# Nanobody design against a PEGA domain-containing protein from Alteromonadales

The starting design was a 114-residue nanobody (VHH) that sat against strands and loops of its target, a PEGA domain-containing protein from Alteromonadales, using its CDRs and one framework face. All structures and binding effects here were computed, not measured, and experiments might disagree.

Target: MASKCKYAAVITVSLLLLSACFGPTGKVRIKTDIEKAQLLIDGEKASSIGKDFIELEVTAELHLFEVKALSEDEEWRYYGSEELLIPENATLEKHIYTQSKATEKRQRRLALEAKRREADNLADKVKREFLRRQAQEGGK

Starting design: QVQLQESGGGLVQAGGSLRLSCAASGSTFRIDYMGWYRQAPGKQREFVAISNSVNNQYAGSVKGRFTISRDNAKNTVYLQMNSLEPEDTAVYYCNVWAGRKWYWGQGTQVTVSA

Modelled complex:
């Protein structure tokens, strides 16, 4: 009979219930250090991931696991990755730690605040100079 | 092609220890992952341990009793097996992941008597 393994999802772990069509498989119990993130396996979206373990079945080979997230205010971006070889008939545990990086939104907000602060400081300086000159003229 | 040679198997009483070795040869590139599996009669081959240059991972049934280690200069992986139980009786296989392919050794018999 013709094979029914039509999933193009390169590494679609949910499809590994058809593991006979993809060769040997193993399992990974995986979590991250942030509450909610997107897990990618070999570049493809796989699952939501957080601080509690999830369990995925994947082909028994080397996979790249990536964790990506954006903070609620969109000022911080989080990223972590691990290359992990999944042995057949094994269950491995992995904790992927992320690093944060300021987004362009945050950088723009801080730049605007700096410009406003600089303008306020200049305005204060001009005001003090005006009042100093006024005092000098009034005194003669 | 990668060739694997296991050694160190044998007969030991329960509670005893053995150290297995596996030397890899014939690879033109670095072997990043080396590991051990075992197969008892009538059972599926099961994962025991795997090592890369950074981390080691173990099956739950052997964690705390078995230790995997490597000598990268010799392309050799070791399995120190302590507190052996009769249930550890099996043929132990070395394997490596190289060139996006698994290579397997011929196995070495470990027998743990009660």
């Amino acid at each position: 009979m013709a094979s029914k393994c039509k999933y193009a999802a390169v590494i679609t772990v949910s499809l590994l219930l058809l593991s006979a069509c993809f060769g040997p498989t193993g399992k990974v119990r995986i979590k991250t250090d942030i509450e909610k993130a997107q897990l990618l396996i070999d570049g493809e979206k796989a699952s939501s991931i957080g601080k509690d373990f999830i369990e995925l079945e994947v082909t028994a080979e080397l996979h790249l696991f990536e964790v990506k997230a954006l903070s609620e205010d969109e000022e911080w971006r989080y990223y972590g990755s691990e290359e992990l070889l999944i042995p057949e008939n094994a269950t491995l545990e992995k904790h992927i730690y992320t690093q944060s990086k300021a987004t362009e939104k945050r950088q723009r907000r801080l730049a605007l605040e700096a410009k406003r602060r600089e303008a306020d400081n200049l305005a204060d300086k001009v005001k003090r100079e005006f009042l100093r000159r006024q005092a000098q003229e009034g005194g003669k | 092609q990668v060739q694997l040679q296991e050694s160190g198997g044998g007969l030991v009483q329960a509670g005893g220890s053995l150290r297995l070795s596996c030397a890899a040869s014939g690879s033109t590139f670095r072997i990043d992952y080396m590991g051990w599996y075992r197969q008892a009669p009538g059972k599926q081959r099961e994962f025991v341990a795997i090592s890369n240059s950074v981390n080691n991972q173990y099956a739950g049934s052997v964690k705390g009793r078995f230790t995997i280690s490597r000598d990268n200069a010799k392309n050799t992986v070791y399995l120190q097996m302590n507190s052996l139980e009769p249930e550890d009786t099996a043929v132990y296989y070395c394997n490596v992941w190289a060139g996006r392919k698994w290579y397997w050794g011929q196995g070495t018999q470990v027998t743990v008597s009660a």

Numbering is sequential along each chain, not by an antibody scheme. In CDR3, W97 and W102 lay over the target's E61, L62, L85 and P87, and R100 formed a salt bridge with target E61. Binder residues Y33, F47, I50 and Q57 together covered a nonpolar patch of target L62, L85, P87, A90 and L92. Framework residues Y37 and R45 held the target loop at E88 and N89.

Step 1. I50L+R100P+W102F altered CDR2 and CDR3. I50 and W102 had both packed against target L85 and P87, W102 had hydrogen-bonded to the backbone of target A60, and R100 had paired with target E61. Computed binding went down sharply, and the starting design remained the current lead. No reliable pose emerged. Proline has no charge and phenylalanine has no side-chain hydrogen-bond donor, so lost polar contacts may have contributed.

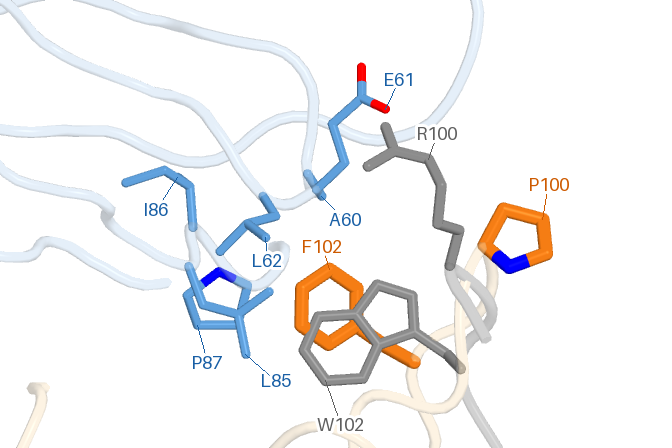
W102F and R100P near target A60, E61, L85 and P87, with old side chains gray, new ones orange and target residues blue. Throughout, dashed lines are the polar contacts of just the one model drawn; the text follows the consensus of the predictions, so the two can differ.

Step 2. T28I+Y33G+Q57L changed T28, which had no steady contact, Y33, which lay against target L62 and L85, and Q57, which rested on target L92. The design ranked better and became the current lead. I28 still made no steady contact, G33 only grazed L85, and L57 packed against L92. Leucine may have suited that nonpolar neighbor better than glutamine, but no mutation could be credited alone.

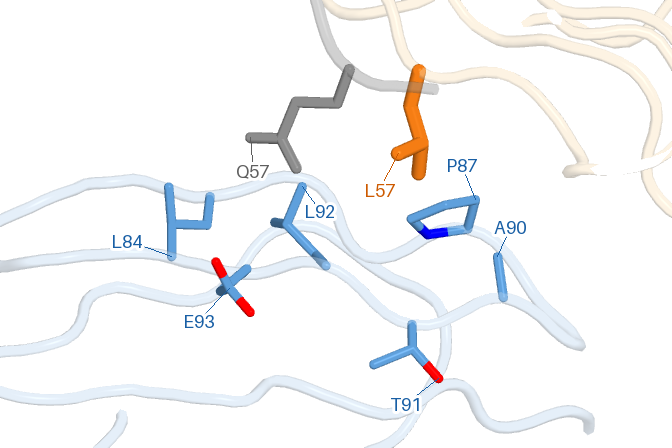
Q57L beside target P87, A90, T91 and L92.

Step 3. L57H+W97V replaced the leucine on target L92 and the CDR3 tryptophan spanning target E61, L62 and L85. The result was a large predicted loss, and the binder could not be placed with confidence. Valine was probably too small to cover the surface under the indole ring, though the histidine may also have mattered.

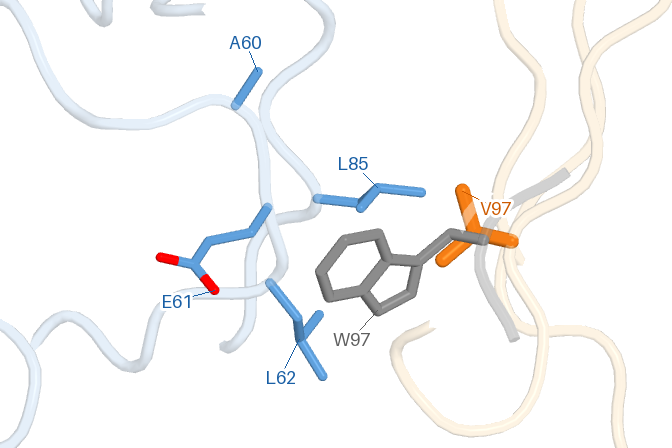
W97V beside target A60, E61, L62 and L85.

Step 4. D32M+W97V+W102Y changed CDR1's D32, which skimmed target L62 and L85, and both CDR3 tryptophans, which covered target A60 to L62 and L85. The variant ranked far worse and gave no dependable pose. Tyrosine can donate a hydrogen bond, but from a different position than tryptophan, so the A60 bond may have been lost along with W97's packing.

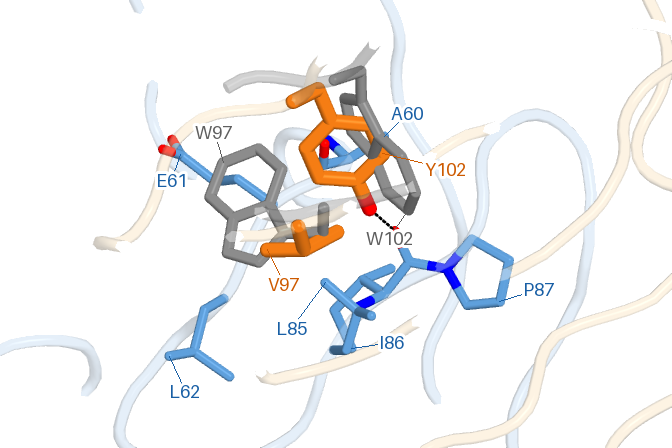
W102Y and W97V near target A60, E61, L62 and L85.

Step 5. G33D+R100H exchanged the glycine at the edge of target L85 and the arginine paired with target E61. These mutations were predicted to destabilize the complex greatly, leaving its geometry uncertain. Adding a carboxylate near a leucine while removing a positive charge plausibly suited this nonpolar, acidic surface poorly.

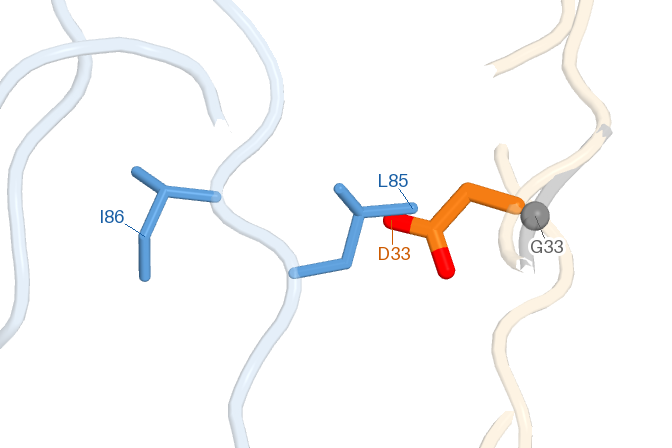
G33D, laid onto the earlier design's pose, near target L85 and I86.

Step 6. D32V+W102R replaced the aspartate lightly touching target L62 and L85 and the tryptophan on target A60 and L85. Computed binding fell steeply, with no trustworthy pose to inspect. Although the target had glutamates nearby, a flexible arginine probably could not substitute for a broad, rigid ring.

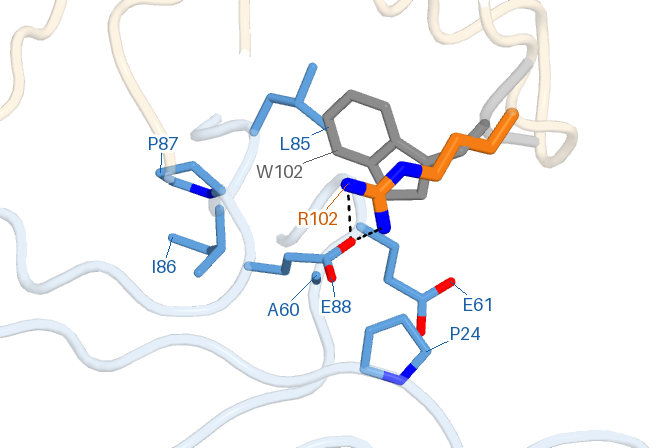
W102R among target A60, E61, L85, P87 and E88.

Step 7. D32I+V54Y changed D32, at the margin of target L62 and L85, and CDR2's V54, which had no steady contact. This design was predicted to bind better and became the current lead. I32 touched the same leucines only lightly, and Y54 made no lasting contact. Removing a negative charge near an acidic site may have helped, but the contacts did not explain the gain.

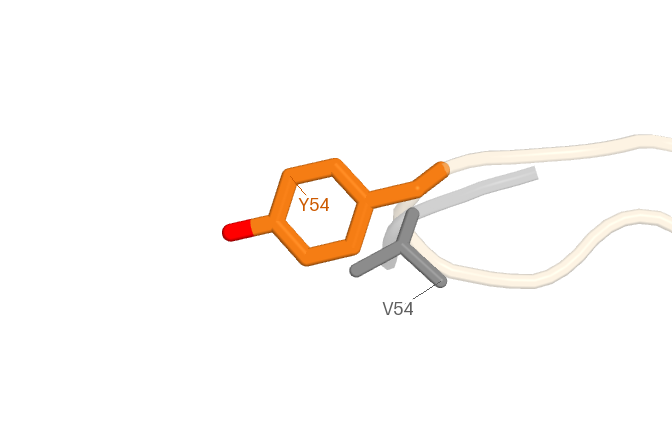
V54Y, with no target residue close enough to be drawn.

Step 8. G33I+L57V altered the glycine near target L85 and L57, which by now only brushed target P87, A90 and T91. It ranked far worse, and no pose was reliable. A branched side chain at binder position 33 may have disturbed CDR1, although size alone was a poor explanation, since tyrosine had fitted there at the start.

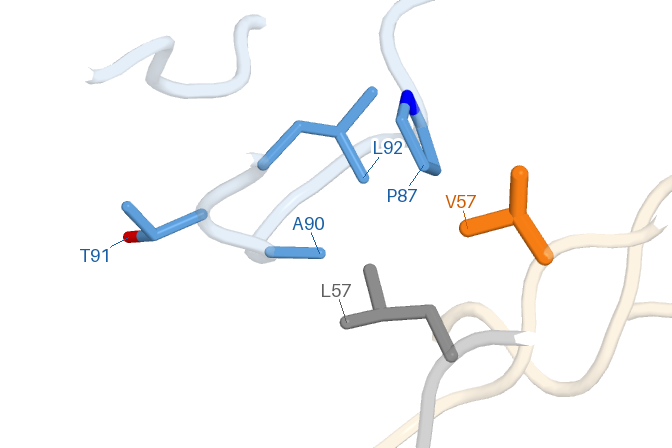
L57V beside target P87, A90, T91 and L92.

Step 9. L57F+W97R+W102F replaced the leucine near target P87, A90 and T91, the tryptophan over target E61, L62 and L85, and the tryptophan bonded to target A60. A large predicted loss followed, without a settled pose. Arginine could in principle have paired with E61, but it would have put charge against leucines, while phenylalanine could not keep the indole's hydrogen bond.

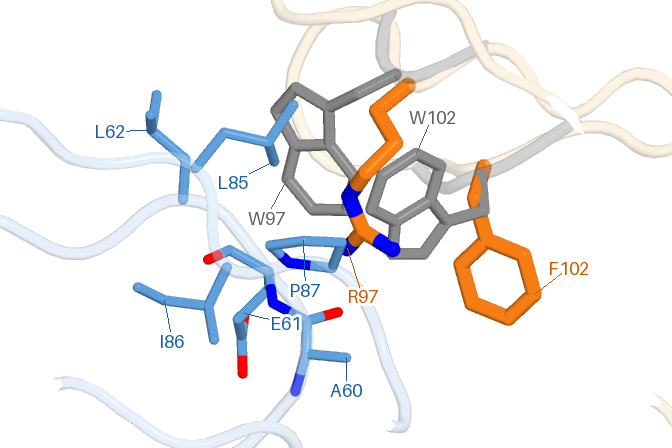
W97R and W102F, laid onto the earlier design's pose, near target A60, E61, L62 and L85.

Step 10. I50N+L57V changed I50, which rested on target P87, and L57, which grazed target P87, A90 and T91. Computed binding was about unchanged, and the current lead was kept. N50 still lay on P87, V57 packed against target L92, and binder F47 gained contact with target N89. Both positions appeared fairly tolerant, making G33I the likelier cause of the loss in step 8.

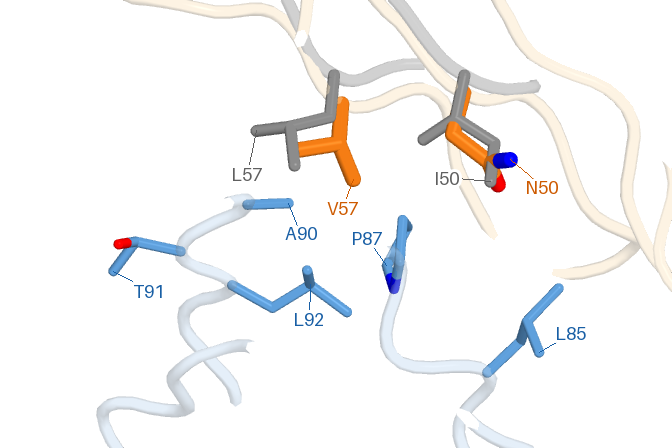
L57V and I50N near target L85, P87, A90 and L92.

Step 11. W97N+W102V put small side chains in place of the rings covering target E61, L62 and L85 and bonding to target A60. The variant was predicted to bind far worse, and its placement was unresolved. With only these positions changed, the result suggested that at least one tryptophan was central to the interface.

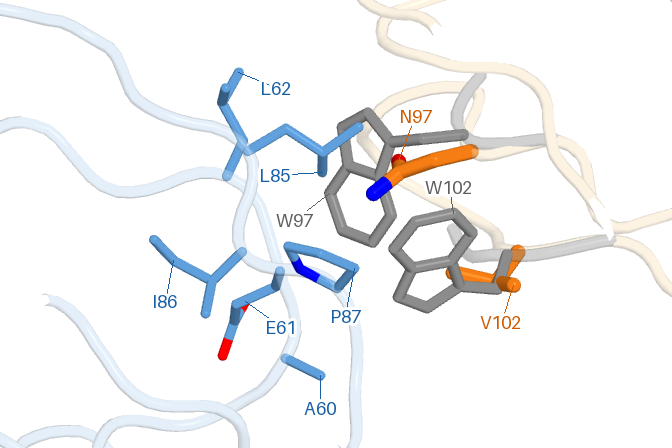
W97N and W102V, laid onto the earlier design's pose, near target A60, E61, L62 and L85.

Step 12. N55W+W102S changed CDR2's N55, just within reach of target L92, and W102, which contacted target A60 and L85. The design ranked far worse. W55 packed against L92, but S102 had no steady contact. Binder W97 shifted from target L62 toward A60, while binder I32 settled on L62. Losing W102's hydrogen bond and packing probably outweighed anything W55 added.

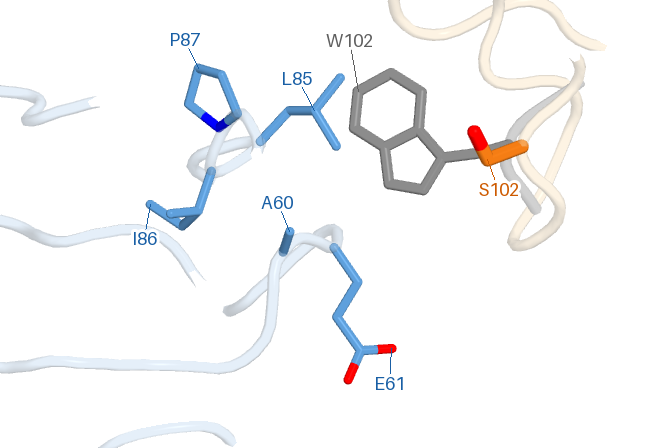
W102S near target A60, E61, L85 and P87.

Step 13. I32T+N55S+L57N placed small polar residues at lightly engaged positions: I32 near target L62 and L85, N55 near target L92, and L57 near target P87, A90 and T91. The ranking held about level, so these mutations were not carried forward. T32 packed against L85 and N57 against L92, while S55 had no steady contact. These peripheral positions apparently did not require hydrophobic side chains.

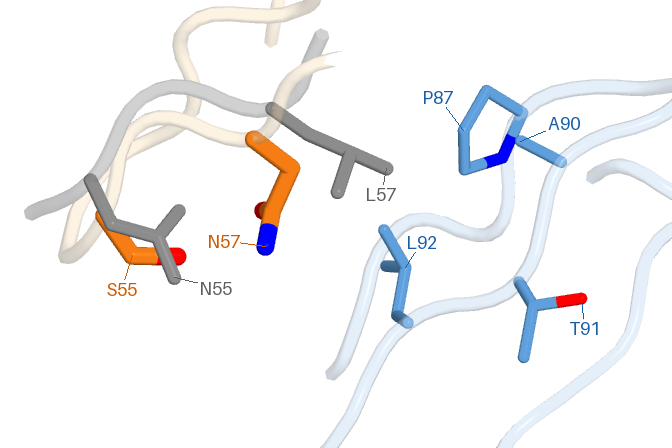
L57N and N55S beside target P87, A90, T91 and L92.

Step 14. I32T+N55M+L57Y changed the same residues, with their light contacts around target L62, L85 and the stretch from P87 to L92. Computed binding dropped by a wide margin, and no convincing pose was found. Because I32T was shared with step 13, the loss pointed to M55, Y57 or both, perhaps through crowding in CDR2.

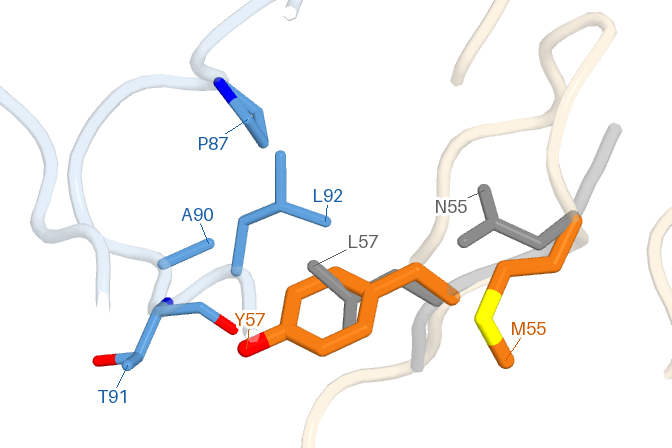
L57Y and N55M, laid onto the earlier design's pose, near target P87, A90, T91 and L92.

Step 15. I32L+W97I swapped the isoleucine skimming target L62 and L85 and the tryptophan covering those leucines and target E61. The pair was predicted to destabilize the complex severely, and the new contacts could not be established. As with valine earlier, hydrophobicity alone seemed insufficient at binder position 97.

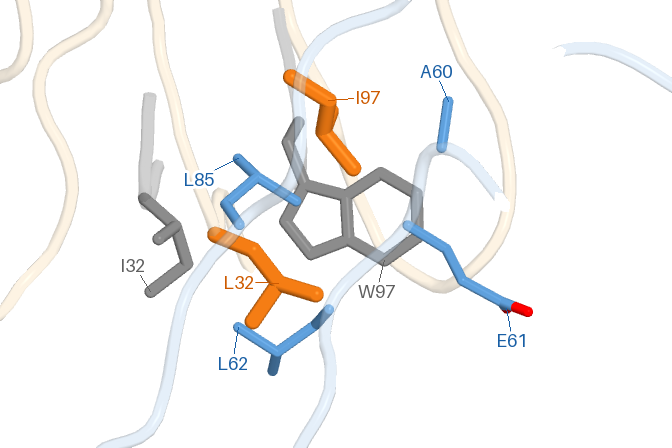
W97I and I32L beside target A60, E61, L62 and L85.

Step 16. N55Y+Y58V replaced N55, in slight contact with target L92, and Y58, which had no steady contact. This brought a predicted gain, and the design became the current lead. Y55 packed against target L84, L85 and L92 and hydrogen-bonded to the L85 backbone, while V58 remained without steady contact. Binder N52 now met L85, and binder Y54 packed against target L62 and hydrogen-bonded to target E83. Y55 probably helped seat CDR2 along the target strand, although its effect was not separated from Y58V.

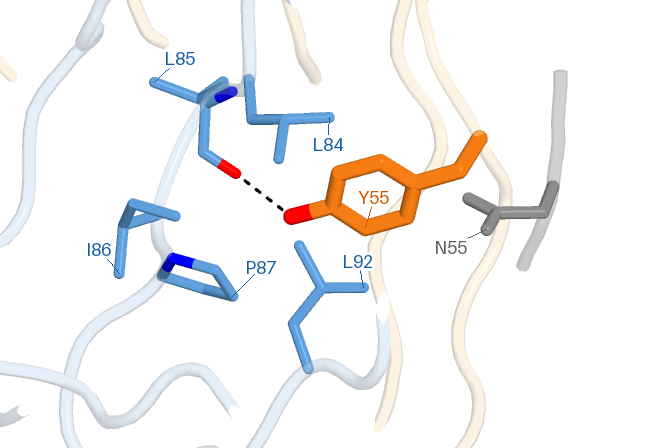
N55Y beside target L84, L85, P87 and L92.

The design from step 16 was the best overall. It carried T28I+D32I+Y33G+V54Y+N55Y+Q57L+Y58V and ranked far better than the start, with a moderately confident predicted interface.

Final design: QVQLQESGGGLVQAGGSLRLSCAASGSIFRIIGMGWYRQAPGKQREFVAISNSYYNLVAGSVKGRFTISRDNAKNTVYLQMNSLEPEDTAVYYCNVWAGRKWYWGQGTQVTVSA

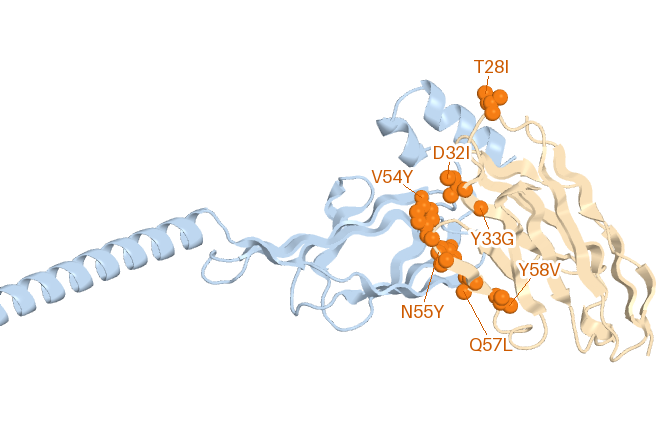
The final complex, with the target pale blue, the binder pale orange and side chains that differ from the start as orange spheres.

The predictions favored aromatic side chains that covered the target's leucines, especially L85, while hydrogen-bonding to nearby polar groups. In CDR3 these were W97, over target E61, L62 and L85, and W102, bonded to the target A60 backbone. In CDR2 they were Y54 and Y55, along the target strand from E83 to L85. Binder F47 and I50 covered target P87, and binder Y37 held the backbone of target E88. Binder positions 32, 50 and 57 accepted aliphatic or modest, uncharged polar residues.

The predictions disfavored replacing either tryptophan: every variant that did so ranked far worse, even with another aromatic residue. Aspartate or isoleucine at binder position 33, rings at 57, and proline or histidine at 100 also appeared only in large predicted losses, but always alongside other mutations, so the case against each was weaker.